Recognition of a Pseudonocardia secreted protein by a designed nanobody

The target, a putative secreted protein from Pseudonocardia, was represented by this sequence: MPTSRTPYSPPAGPVAVDIVAGTPCTTTARACVDLDSHNAWLIRDGKVTRAVTFVDGDVSTPTPTGTFKVEWKAENWISREYNSPMPYSVFFAPGGVAFHEGRQTTPSAGCVKLVMGDAKAFFADLQVGDEVQVR

The starting binder was a nanobody (VHH): QVQLQESGGGLVQAGGSLRLSCAASGYTFSTYGFAWYRQAPGKEREFVAAIISSGRTIYADSVKGRFTISRDNAKNTVYLQMNSLKPEDTAVYYCAASYDPDDNGDEYWGQGTQVTVSS

The site centred on a target loop running from Arg103 to Pro107, with His38, Val55 and Lys113 also taking part. The binder met it through CDR2, an acidic CDR3 and framework residue Phe47. Numbering is sequential along each chain and follows no antibody scheme.

All structures and outcomes were computed, and none rests on a binding measurement. Each trial was compared with the baseline, the best design up to that point. Substitutions came in threes, so none was tested alone.

1. The I52F+I58L+P101G substitutions greatly reduced predicted affinity. In the baseline, CDR2 residue Ile52 lay against target Thr105, and Ile58 against target Val55 and Gln104, while CDR3 Pro101 met target Pro107. The variant could not be placed reliably, so altered packing and a floppier CDR3 were only possible explanations.

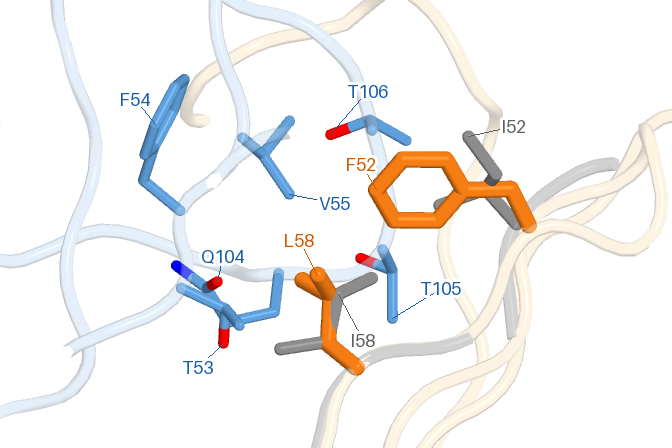
I52F and I58L are overlaid on the baseline pose, with old side chains gray, new ones orange, and target residues including Val55, Gln104 and Thr105 blue. Dashes in these pictures mark polar contacts in a single prediction; the discussion ignores those that don't recur across predictions.

2. For I52T+S98N+D102S, predicted binding was much weaker than the baseline's. In CDR3, Ser98 had hydrogen-bonded to target Thr105, and Asp102 had fitted against target Tyr82, Ser108 and Ala109. No dependable complex emerged, but changing binder positions 52 and 98 together may have disturbed the fit around that threonine.

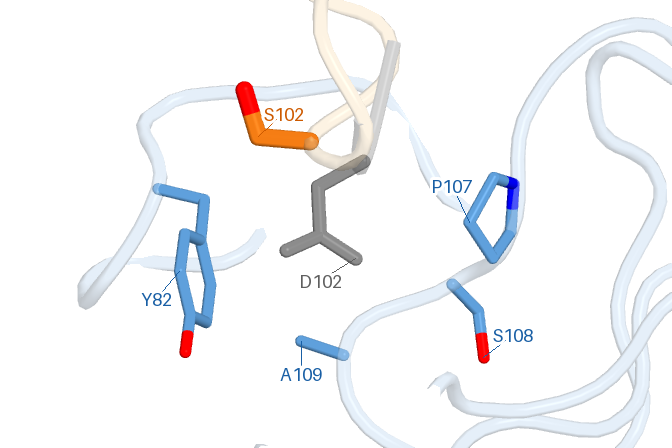
D102S is shown with target Tyr82, Pro107, Ser108 and Ala109.

3. As a result of A35L+I58T+D103Q, modelled affinity fell sharply. CDR1 Ala35 had only grazed target Thr105, whereas CDR3 Asp103 had formed a salt bridge with target Lys113. Glutamine lacks the charge for that pairing, a plausible cost, although the new contacts remained undefined.

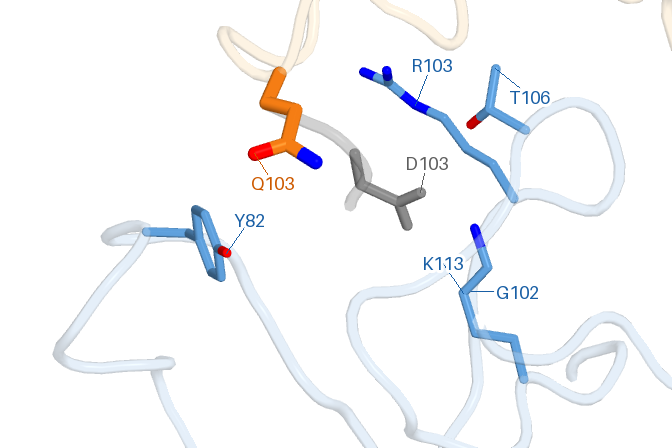
D103Q is overlaid on the baseline pose beside target Arg103 and Lys113.

4. The computed binding outcome for I58S+P101L+D103Q, set against the baseline, was a large loss. Binder position 103 again lost its charge, and serine offered less surface than Ile58 to target Val55. Without a trustworthy pose, neither effect could be separated from the removal of the binder's proline.

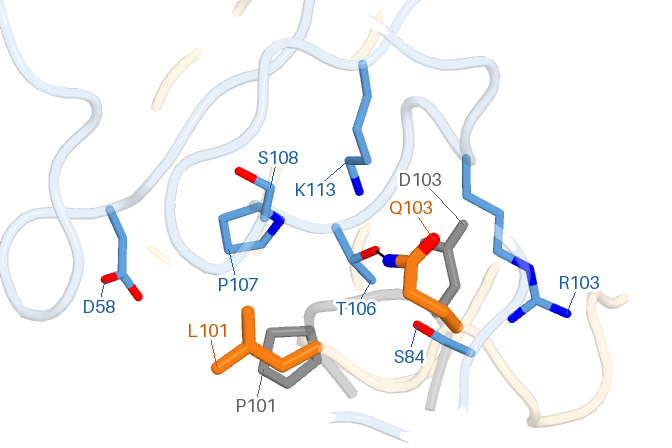
D103Q and P101L are shown with target Arg103, Pro107 and Lys113.

5. The G33N+S98I+E107H variant lost much of its predicted affinity and had no clear binding geometry. Isoleucine removed the hydroxyl that binder Ser98 had offered target Thr105, and histidine removed the CDR3 acid paired with target Arg103. Asparagine also added bulk at CDR1 Gly33, which had just reached the same threonine.

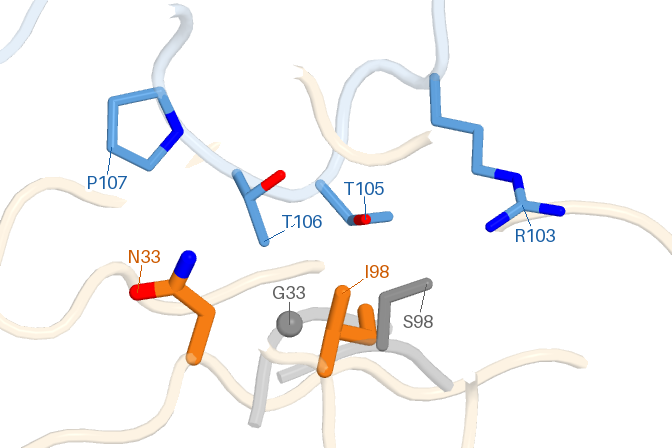
S98I and G33N are shown with target Arg103, Thr105, Thr106 and Pro107.

6. The I52Q+R56N+N104Q substitutions enhanced predicted affinity and were carried forward as the new baseline. Binder Gln52 kept the contact with target Thr105, reached Thr106 and hydrogen-bonded to the backbone of target Gln104. The binder's own Gln104, in CDR3, stayed against target Tyr82 and bonded through its backbone to target Arg103. These additions apparently outweighed a cost in CDR2, where the shorter Asn56 gave up the arginine's contacts with target His38 and Phe54.

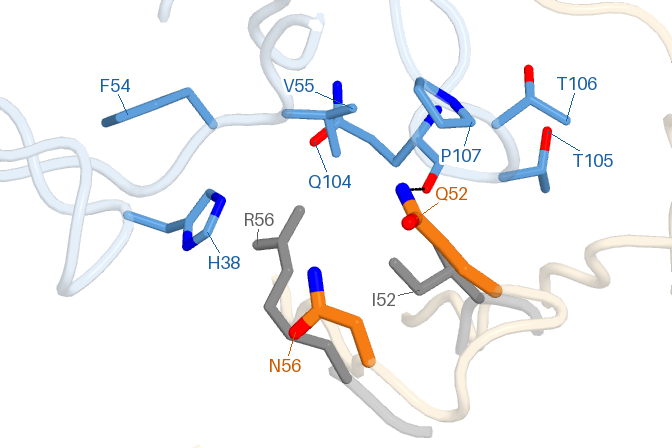
I52Q and R56N are shown with target His38, Phe54, Gln104, Thr105 and Thr106.

7. For Q52F+I58H+D102I, modelled binding was weaker than in the new baseline. Binder Phe52 covered target Val55 and Thr105 through Pro107 but lost the hydrogen bond. Binder His58 bonded to target His38, leaving Val55 and Gln104. Binder Ile102 still touched target Tyr82 and Ala109, without the aspartate's hydrogen bonds. Elsewhere, binder Ala35 and Tyr37 gained contacts while Ala50, Asp103 and Gln104 lost some packing. The new interactions seemingly failed to repay those surrendered.

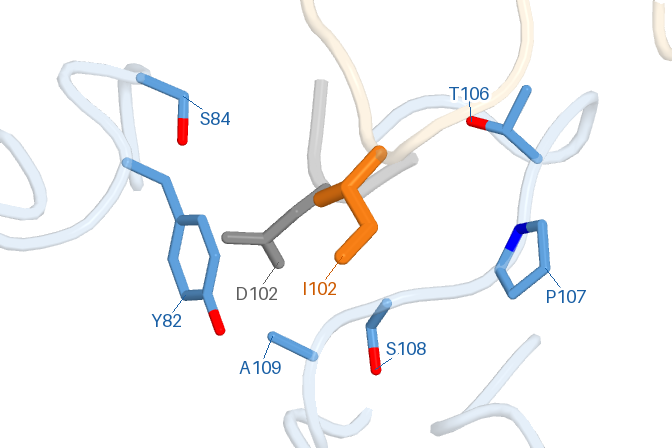
D102I is shown with target Tyr82, Ser84, Pro107 and Ala109.

8. With G33N+D102E+D103G, computed affinity decreased steeply. Glycine deleted the binder's acid facing target Lys113, and glutamate lengthened a side chain that had fitted against target Tyr82 and Ala109. Either change, or the added CDR1 bulk, could have mattered, since the model settled on no arrangement.

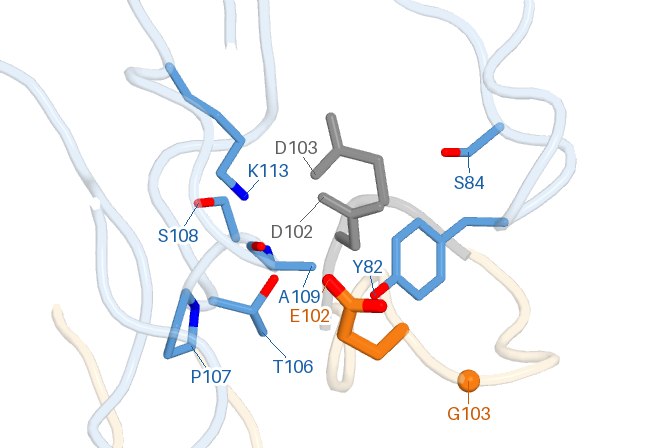
D102E and D103G are overlaid on the baseline pose near target Tyr82, Ala109 and Lys113.

9. The predicted outcome for F34W+D100I+P101E was a heavy loss of binding. CDR3 Asp100 had bonded to target Thr106 through its backbone, while CDR1 Phe34 and CDR3 Pro101 only brushed the target loop in this baseline. Those contacts did not explain so large a loss, and the variant's placement was uncertain.

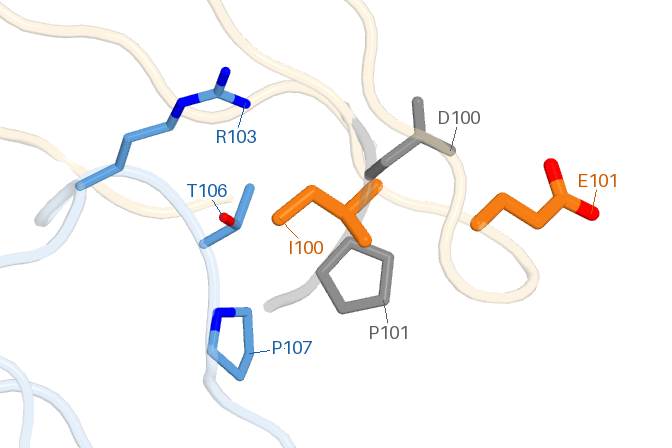
D100I and P101E are overlaid on the baseline pose beside target Arg103, Thr106 and Pro107.

10. The Q52L+S98D+Q104N variant suffered a large drop in expected affinity. Leucine could not reproduce the side-chain hydrogen bond of binder Gln52, and binder position 104 reverted to its starting residue. Aspartate put a charge where a small neutral hydroxyl had met target Thr105, perhaps unfavorably, though no reliable structure showed this.

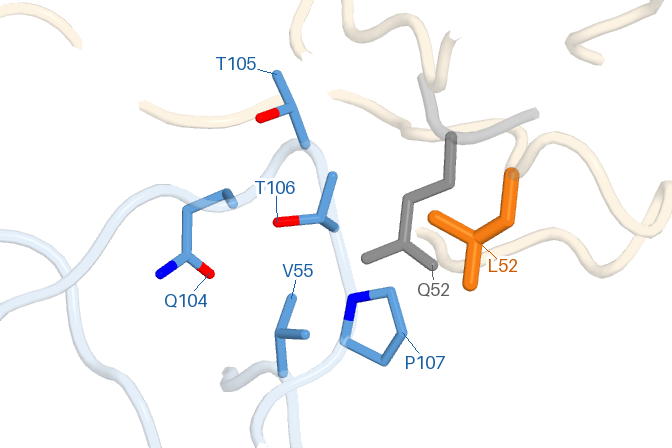
Q52L is shown with target Val55 and Gln104 through Pro107.

11. The A50I+D102M+G105Y substitutions strongly reduced predicted affinity, leaving the pose unresolved. CDR2 Ala50 had rested against target Gln104, and the backbone of CDR3 Gly105 had bonded to target Arg103. Larger residues may have crowded these close approaches, while methionine removed the carboxylate of binder Asp102.

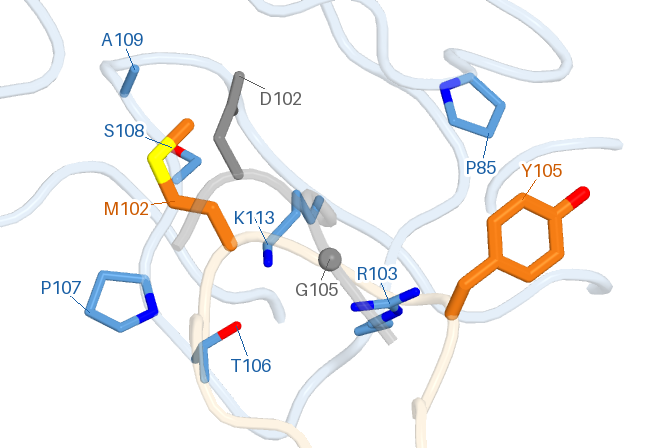
D102M and G105Y are overlaid on the baseline pose near target Arg103, Ser108 and Ala109.

12. For Q52L+Q104M+E107Y, computed binding fell far below the baseline. Polar binder residues facing target Gln104, Tyr82 and Arg103, respectively, all became more hydrophobic. Losing the acid beside the arginine may have contributed, as in trial 5, but the new contacts could not be established.

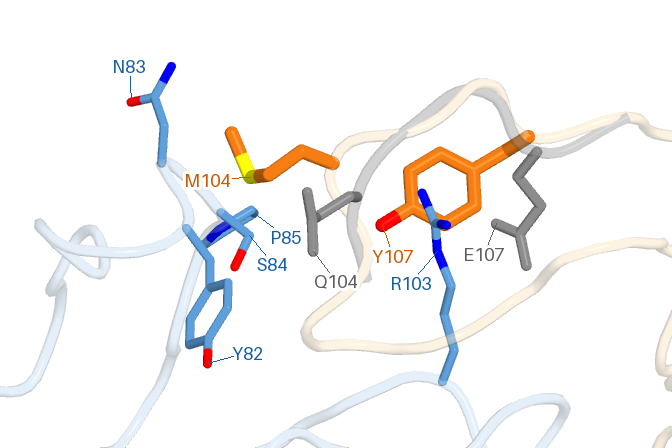
Q104M and E107Y are overlaid on the baseline pose beside target Tyr82, Ser84 and Arg103.

13. As a result of Q52L+I58N+D100E, predicted affinity increased greatly, and this variant became the baseline. The pose shifted. Where binder Ile58 had offered only packing, Asn58 lay against target His38 and hydrogen-bonded to target Thr53, Gln104 and the Phe54 backbone. Its amide, both donor and acceptor, appeared well suited to this polar patch. Binder Leu52 exchanged a hydrogen bond for packing along target Thr105 through Pro107, and Glu100 met that proline in place of the earlier backbone bond to target Thr106. Binder Asn56 and Thr57 now engaged target His38, and Phe47 reached target Thr53, while binder Asp102 released target Tyr82, Ser84 and Pro107. Q52L had also featured in two large losses, so its accompanying substitutions evidently mattered.

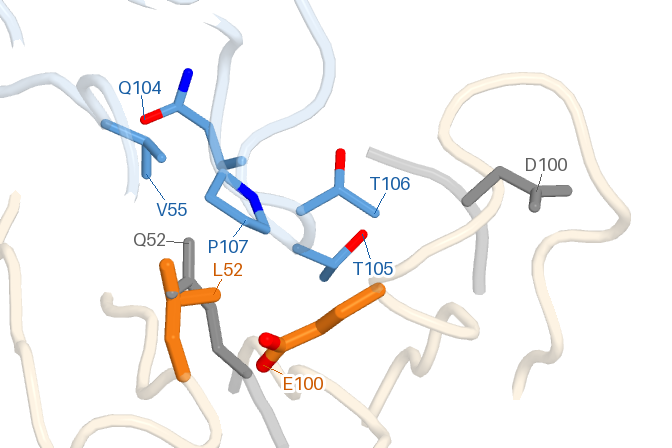
Q52L and D100E are shown with target Val55 and Gln104 through Pro107.

14. The modelled binding outcome for S98P+Y99F+D102N, compared with the new baseline, was a large loss. CDR3 residues Tyr99 and Asp102 had only marginal contacts, but Ser98 still bonded to target Thr105. Proline removes that hydroxyl and constrains the backbone, making it a reasonable suspect in the absence of a credible pose.

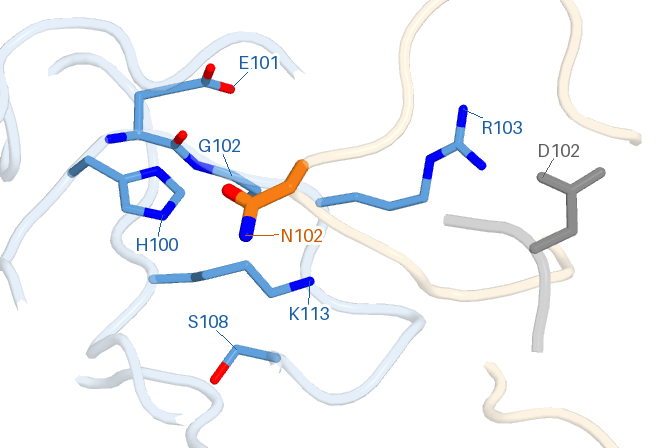
D102N is overlaid on the baseline pose near target Arg103, Ser108 and Lys113.

15. The G33T+T57S+S98Y variant lost predicted affinity by a wide margin and could not be positioned with confidence. CDR2 Thr57 had bonded to target His38 through its backbone, which serine could in principle preserve. Added bulk at binder positions 33 and 98, both beside target Thr105, seemed the likelier difficulty.

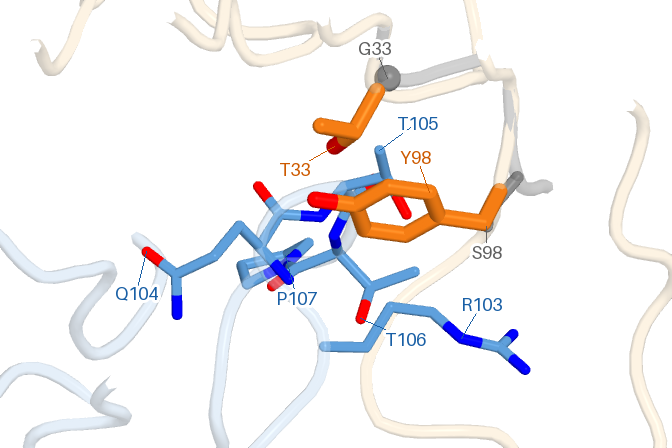
S98Y and G33T are overlaid on the baseline pose beside target Arg103 through Pro107.

16. The G33L+S98L+Y99F substitutions sharply reduced expected affinity. Leucines replaced the two small binder residues near target Thr105, removing the hydroxyl bonded to it, while Tyr99 had scarcely met target Thr106. Crowding was again plausible, although the geometry remained undetermined.

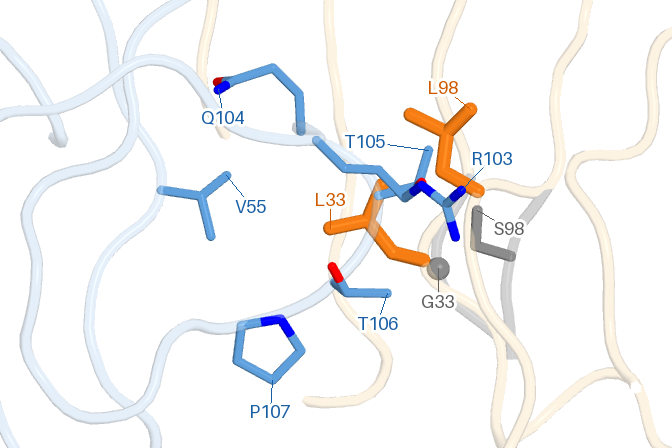
S98L and G33L are overlaid on the baseline pose near target Val55 and Arg103 through Pro107.

The best design came from trial 13 and differed from the start by I52L+R56N+I58N+D100E+N104Q. It had a confidently modelled interface and was predicted to bind far better than the starting nanobody.

Its sequence was: QVQLQESGGGLVQAGGSLRLSCAASGYTFSTYGFAWYRQAPGKEREFVAAILSSGNTNYADSVKGRFTISRDNAKNTVYLQMNSLKPEDTAVYYCAASYEPDDQGDEYWGQGTQVTVSS

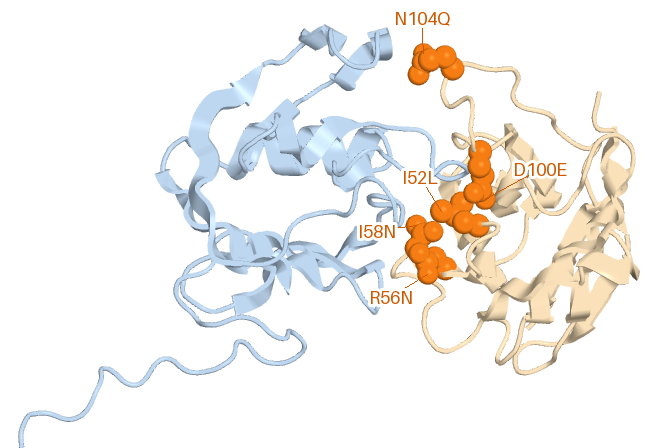
The final complex is shown with the target pale blue, the binder pale orange and the side chains that differ from the start as orange spheres.

The predictions favored a binder that held the target's Arg103 to Pro107 loop while extending CDR2 over target His38, Thr53 and Phe54. In the best combination, binder position 58 supplied a hydrogen-bonding amide, position 52 an aliphatic side chain along the loop, and Phe47 and Ala50 packing against target Gln104. Backbone bonds from binder Thr57, Tyr59 and Gly105 supported them, and framework Lys64 bonded to target Asn39. In CDR3, the models favored a small hydroxyl at 98 for target Thr105, and acids at 103 and 107 for target Lys113 and Arg103, respectively.

The changes to avoid, on the same predictions, were replacing binder Ser98, enlarging Gly33 and removing either of those acids, each of which always accompanied a large loss. Replacements of binder Pro101 or Asp102 also appeared only in losing variants, although the final contacts did not explain why. Because every substitution had companions, these preferences remained inferences from combinations.